# Side-chain substitutions in a minibinder against an Activator of Hsp90 ATPase homologue

A phenylalanine on a β-strand, directly after a proline, offered a broad nonpolar face at a site bordered by charged residues. It belonged to the target, an Activator of Hsp90 ATPase homologue 1/2-like C-terminal domain-containing protein from Acidobacteriota.

Target sequence: MREFVHSLLIKAPPAAVLEAFFDAEALATWWDVSRSVCVPRPFGSFAVEWEPTEWRDDLLGRLGGVFHGTVVEFTPGREFFVADLYWQPPDGDSIGPMALEARCSQELAGTLLHVRQSGHDEANQRWTRYYDVMSNGWITALHGLKKYLEHRG

Starting sequence of the 89-residue minibinder: MSEKQLIARELFKEFKKFMRENIRYPNDEEIIEILKKVLGEEYVEGLKILSVEYTDKGALFELRKEGNEVYKIFTGESKGEIFIPLKKE

Co-folded model of the target and the binder:
């Protein structure tokens, strides 16, 4: 398995949807990010940090930690692409490199957001567990994003 | 736009393409291949990568060609240049 994709309809402008991944106050609110450095330009940093969890996964240790990658593309209202993305957990070795891609399409009822995360070792139990955790985590995160954006305006 | 600026923009474009296709930064050999594609075989013969700095303004390469000759290449979306090394000693 090399990727997962989640889609969600958000009643907000496409530009606002994508900007929420790069705005520190938005990230703190919808994604519970404690620290971030996100620059929406080619070769800009994409770095977000979460507090470690109180509990531990058998294979991954505590969750939280740091995502750090490089913005390859940011086109307002259309897409962004982050590469050289690593997850540095509070405990244990990093996981990566990965890519994170977000694409917007305008629909009658709002913005259809697609989030795609790719890159991993299918033969590794730790990577398989990470895939499951992150795929499920995105479901919760994207519903938070939707709530955040739709209640702002 | 100068010829150097057009070349610098093409390099920037090729580096973005590499990262989008491979989801990581290129290594030294891959950087040389990108430079070869844009600048030609003659330019890259005997070239070694000394350092690379990637920023949101562009990428700065310091290169050594045969001995102590040092080249600098800056490539970015809006500007770039290729110039003779500042030090040849």
């Amino acid at each position: 398995m090399r990727e997962f994709v989640h889609s969600l309809l958000i009643k907000a402008p496409p530009a606002a949807v994508l900007e929420a991944f790069f705005d520190a106050e938005a990230l703190a609110t919808w994604w519970d990010v404690s620290r971030s450095v996100c620059v929406p330009r080619p070769f800009g940093s994409f770095a977000v940090e979460w507090e470690p969890t109180e509990w531990r996964d058998d294979l991954l240790g505590r969750l939280g930690g740091v995502f750090h990658g490089t913005v390859v593309e940011f086109t307002p209202g259309r897409e962004f692409f982050v590469a050289d993305l690593y997850w540095q957990p509070p405990d244990g070795d990093s996981i990566g490199p990965m890519a994170l891609e977000a694409r917007c399409s305008q629909e009658l009822a709002g913005t259809l957001l697609h989030v795609r995360q790719s890159g991993h070792d299918e033969a590794n139990q730790r990577w398989t567990r990470y895939y499951d955790v992150m795929s499920n985590g995105w479901i919760t995160a994207l519903h938070g994003l939707k709530k955040y954006l739709e209640h702002r305006g | 736009m100068s010829e150097k600026q057009l070349i610098a923009r093409e390099l920037f474009k090729e580096f973005k393409k590499f990262m989008r296709e491979n989801i990581r930064y290129p290594n030294d050999e891959e950087i040389i291949e990108i430079l070869k594609k844009v600048l030609g075989e003659e330019y890259v013969e005997g070239l070694k990568i000394l350092s690379v700095e990637y920023t949101d303004k562009g990428a700065l390469f310091e290169l050594r060609k045969e001995g102590n000759e040092v080249y600098k290449i800056f490539t970015g979306e809006s500007k770039g240049e290729i110039f003779i090394p500042l030090k040849k000693e």

All structures and outcomes described here were computed predictions, not laboratory measurements.

In the starting complex, that phenylalanine, Phe43, met the binder's Phe12, Met19, Tyr25 and Tyr54. From the binder's first helix, Lys16 paired with target Glu73, and Arg20 with target Glu79 and Glu101. In the following loop, binder Ile23 lay against target Met98, Ala99 and Gly119, its backbone hydrogen-bonded to that of target Asp84. Each design was made from, and compared with, the best design so far, termed the template.

## F12V, F15L and Y54N

When F12V, F15L and Y54N were modeled, the complex was essentially unaffected. Binder Val12 lost target Pro42 and Asn54 only grazed Phe43, but binder Leu15 and Thr75 now rested on that ring, perhaps compensating. The template was retained.

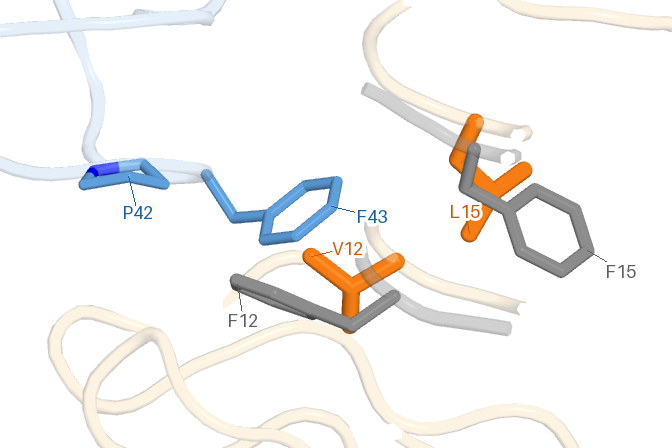
F12V and F15L beside target Pro42 and Phe43, with old side chains gray, new ones orange and target residues blue. Each close-up shows one of several predicted models, with close polar atoms joined by dashes; the discussion ignores those that don't recur across predictions.

## K16H and Y54I

The predicted outcome of K16H with Y54I was a large loss of engagement. No reliable binding orientation emerged. Histidine, shorter than lysine and mostly neutral, probably could not maintain the salt bridge to target Glu73, although its effect was not isolated.

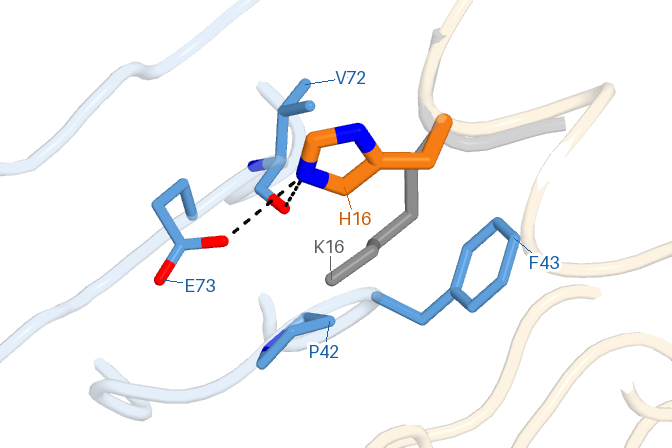
K16H near target Pro42, Phe43, Val72 and Glu73.

## K16E, Y54F and D56E

Checked in silico, K16E, Y54F and D56E looked like a severe downgrade. The binder could not be placed with confidence. Two substitutions were conservative, whereas K16E reversed the charge facing target Glu73, making repulsion there a plausible cause.

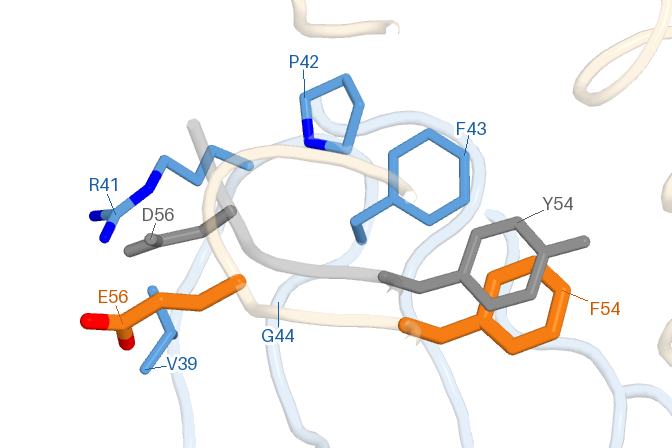
D56E and Y54F near target Val39, Arg41 and Phe43.

## R20Q and K57G

The binder bearing R20Q and K57G was predicted to bind less well than the template. Binder Gln20 touched target Val72 and Phe81 but lacked the salt bridges to Glu79 and Glu101. Binder Gly57 removed a positive charge near target Arg41 and gained a backbone hydrogen bond to Pro42, apparently too little to compensate.

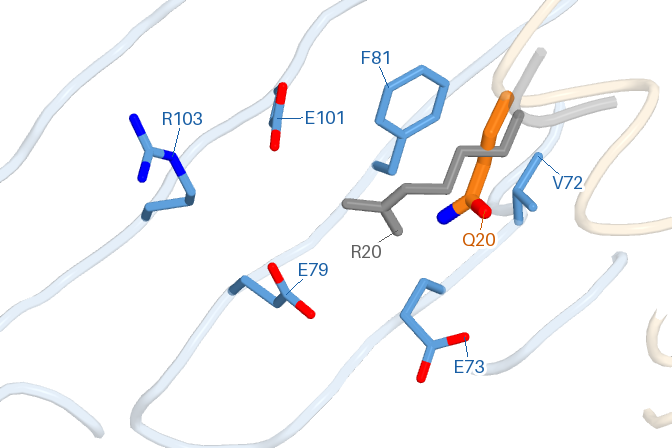
R20Q among target Val72, Glu79, Phe81 and Glu101.

## F12I and I23K

With F12I and I23K, computed binding dropped sharply, and no well-defined complex remained. Since a design with valine at binder position 12 had been tolerated, suspicion fell on the lysine, which brought a charge to the nonpolar patch around target Met98 and Ala99.

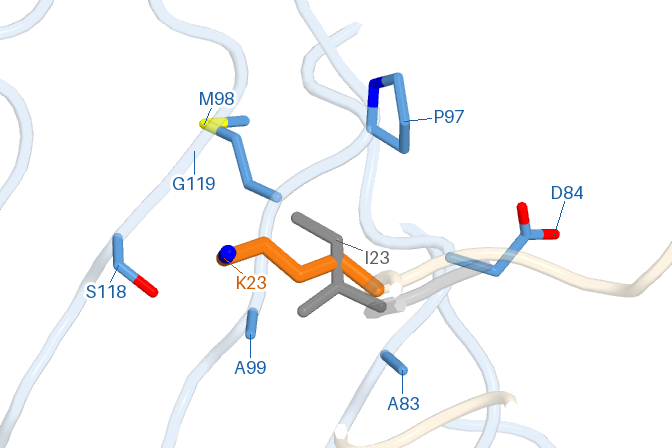
I23K near target Asp84, Met98, Ala99 and Gly119.

## I23R and Y54S

When I23R and Y54S were modeled, the complex was strongly destabilized, and its geometry became uncertain. Serine removed a ring from beside target Phe43, but so had the tolerated asparagine. A long, charged side chain at binder position 23 again seemed the likelier problem.

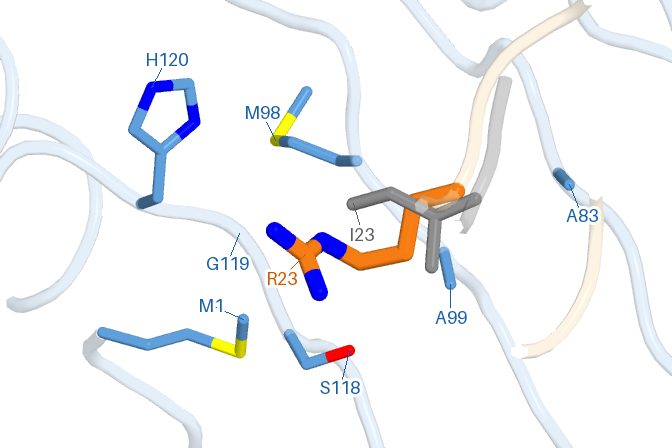
I23R near target Met1, Met98, Ala99 and Gly119.

## E21K and E41D

The predicted outcome of E21K with E41D was no appreciable change. Neither binder position engaged the target steadily before or after, which may explain why even a charge reversal was tolerated. The starting design remained the template.

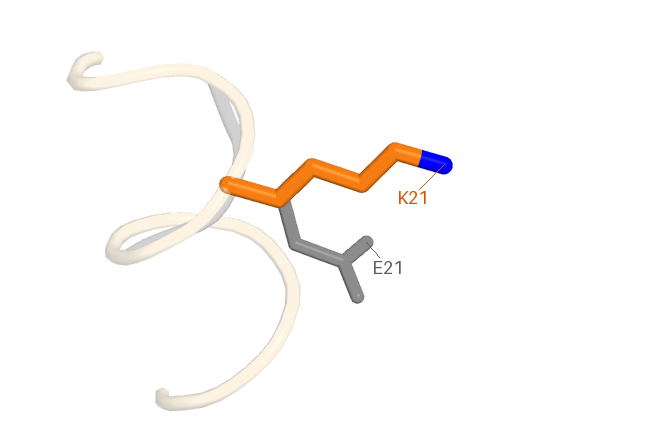
E21K, with no target residue near enough to be drawn.

## F12L and Y25E

In silico, F12L with Y25E looked like a downgrade. Binder Leu12 kept target Phe43 but lost Pro42. Binder Glu25 preserved the hydrogen bond to target Thr70, yet gave up Phe43 and set its carboxylate beside that of Asp84, a probable repulsion. Binder Arg20 also lost its pairing with target Glu101.

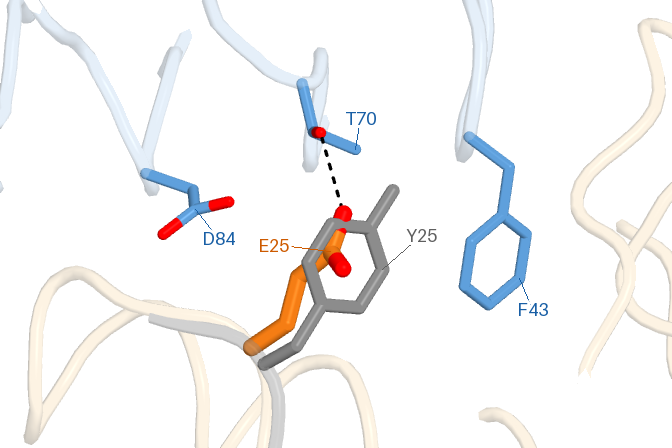
Y25E beside target Phe43, Thr70 and Asp84.

## R20V and Y25H

The binder bearing R20V and Y25H was predicted to bind far more poorly than the template. Without a dependable structure, the cause could only be inferred. Valine, like glutamine earlier, could not pair with target Glu79 and Glu101, and histidine may have replaced the tyrosine poorly at target Thr70.

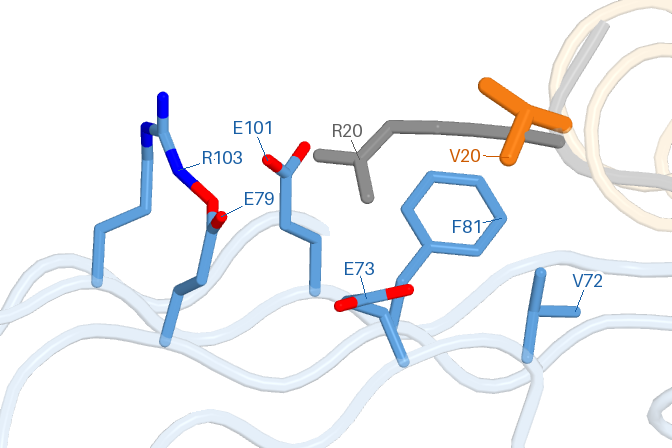
R20V near target Glu79, Phe81, Glu101 and Arg103.

## M19I, I23H and Y25K

With M19I, I23H and Y25K, modeled binding fell. Binder Ile19 kept target Phe43 and Val72 but lost Thr70. Binder His23 retained the backbone bond to target Asp84, trading Gly119 for Met1 and a hydrogen bond to Ser118. Binder Lys25 left target Phe43 and formed a salt bridge with Asp84. New polar bonds thus did not ensure a gain, and the contacts identified no single cause.

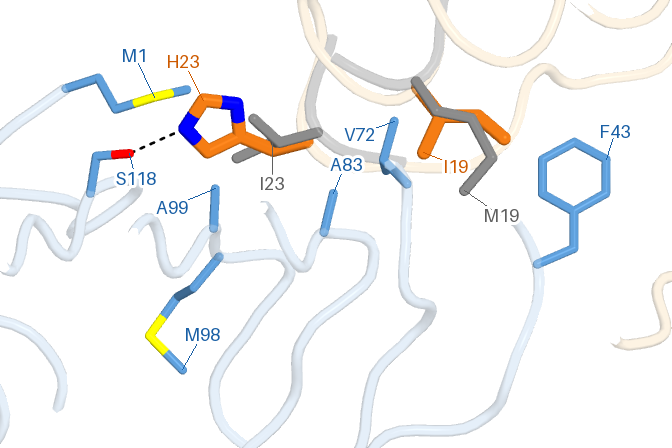
I23H and M19I near target Phe43, Val72, Met98 and Ser118.

## R24Y, Y25L and E42K

When R24Y, Y25L and E42K were modeled, the complex was stabilized, and this design became the template. Binder Tyr24 replaced arginine against target Pro97, plausibly benefiting from the way aromatic rings stack with proline. Binder Leu25 still touched target Thr70 and Asp84, without the hydrogen bond or the Phe43 contact, while binder Lys42 made no lasting contact. No substitution could be credited alone.

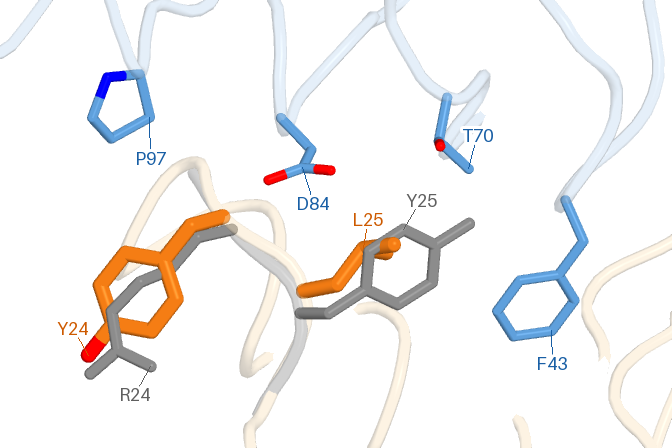
Y25L and R24Y beside target Phe43, Thr70, Asp84 and Pro97.

## M19I and I23G

The computed outcome of M19I with I23G was a large loss. Binder Ile19 kept the methionine's partners. Binder Gly23 held the backbone bond to target Asp84 but surrendered Met1, Met98, Ala99 and Gly119, and packing loosened elsewhere. This suggested that the backbone bond needed a nonpolar side chain to support it.

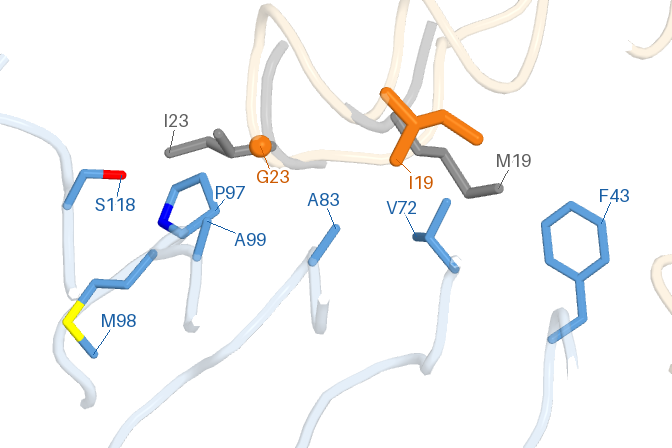
I23G and M19I near target Phe43, Val72, Met98 and Ala99.

## Y24N and G58F

Examined in silico, Y24N with G58F appeared to be a major downgrade. Binder Asn24 still touched target Pro97, and binder Phe58, like the glycine, merely brushed target Phe43. Binder Asp56 stopped resting against target Arg41, but the contacts did not explain so large a decline.

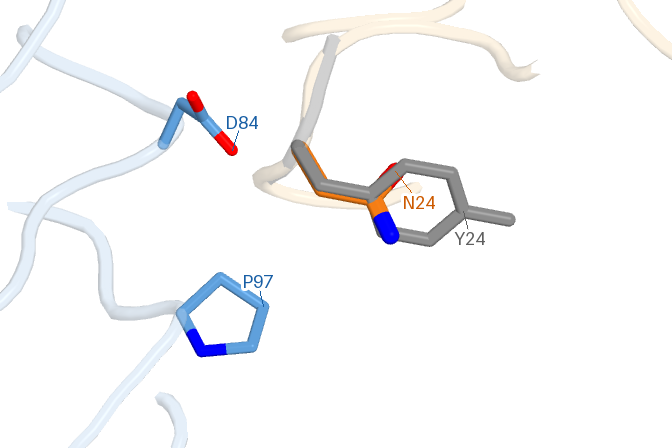
Y24N beside target Asp84 and Pro97.

## M19I and L25K

The binder bearing M19I and L25K was predicted to bind better than the template, and replaced it. Binder Ile19 kept target Phe43 and Val72, while binder Lys25 added to the leucine's contacts a hydrogen bond to target Thr70 and a salt bridge with Asp84. Both residues had appeared in the poorer design containing His23, which implicated that histidine, although the templates differed.

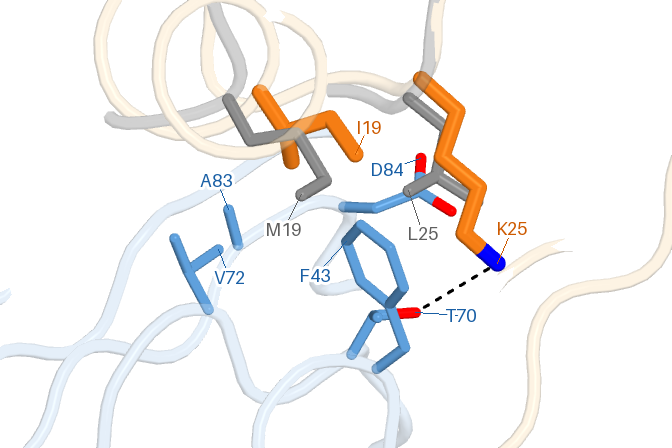
M19I and L25K near target Phe43, Thr70, Val72 and Asp84.

## T55V and G58A

With T55V and G58A, predicted binding declined. Both binder positions only skimmed the region of target Phe43, before and after. Between them, binder Asp56 lost target Val39, while Lys57 gained contacts with target Arg41 and Pro42. The loop may have shifted, but the reason for the loss was unclear.

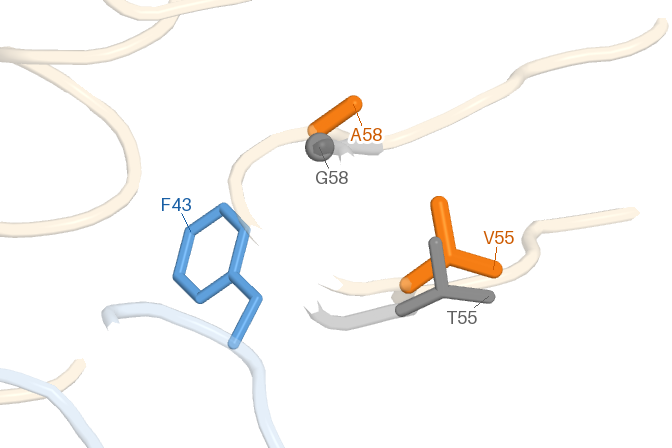
T55V and G58A beside target Phe43.

## K16A and R20Q

When K16A and R20Q were modeled, the complex was greatly destabilized, leaving no trustworthy arrangement. Together they removed the helix charges that had paired with target Glu73, Glu79 and Glu101. The result agreed with every earlier substitution at either position.

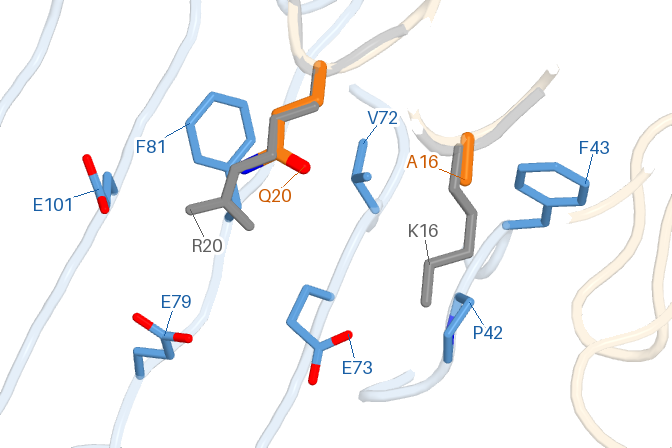
R20Q and K16A near target Glu73, Glu79, Phe81 and Glu101.

## D56Y and T75F

The predicted outcome of D56Y with T75F was improved engagement, and both were carried forward. Binder Tyr56 lay against target Val39 and Arg41, as the aspartate had, without its backbone hydrogen bond. Binder Phe75 reached target Phe43, where threonine had made no stable contact, while binder Ile19 withdrew from that ring. Added aromatic surface at either position could account for the gain.

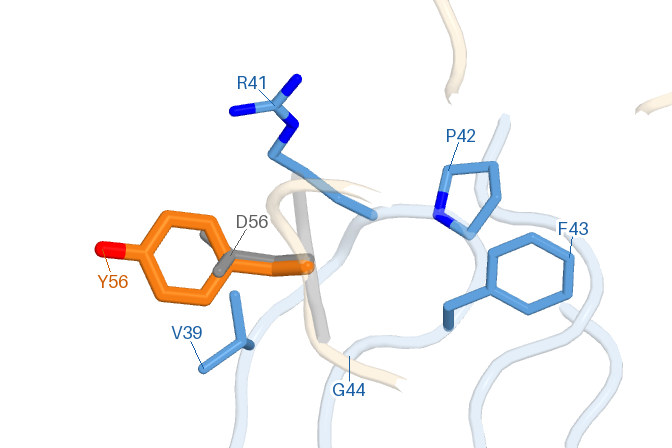
D56Y near target Val39, Arg41, Pro42 and Phe43.

## The resulting design and the preferences of the target

This last design was the best overall and was predicted to bind far better than the start. It carried M19I, R24Y, Y25K, E42K, D56Y and T75F.

Final sequence: MSEKQLIARELFKEFKKFIRENIYKPNDEEIIEILKKVLGEKYVEGLKILSVEYTYKGALFELRKEGNEVYKIFFGESKGEIFIPLKKE

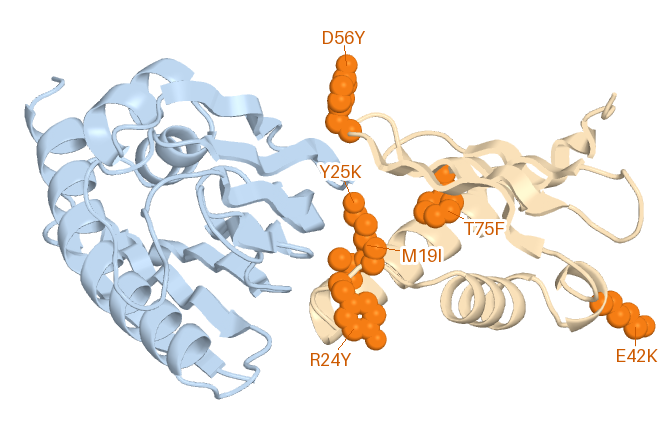
The whole final complex, with the target pale blue, the binder pale orange and side chains that differ from the start as orange spheres.

The predictions most consistently favored keeping three binder residues. Lys16 and Arg20 supplied long, positive side chains for target Glu73, Glu79 and Glu101, and Ile23 supplied nonpolar bulk for the patch around target Met98 and Ala99. Every design that altered one of them fared worse, although each also carried other substitutions.

Around this core, the predictions favored tyrosine at binder position 24 against target Pro97, and lysine at 25 between target Thr70 and Asp84. They also favored aromatic residues at binder positions 56 and 75, the first beside target Val39 and Arg41, the second joining binder Phe12 and Tyr54 around target Phe43. Binder position 19 accepted methionine or isoleucine against target Val72, and positions 12 and 54 tolerated smaller residues in one combination.

The changes to avoid in the binder, according to these predictions, were loss of positive charge at 16 or 20, a basic residue, histidine or glycine at 23, and probably an acid at 25. Both designs that enlarged binder Gly58 also fared worse, for reasons that remained uncertain.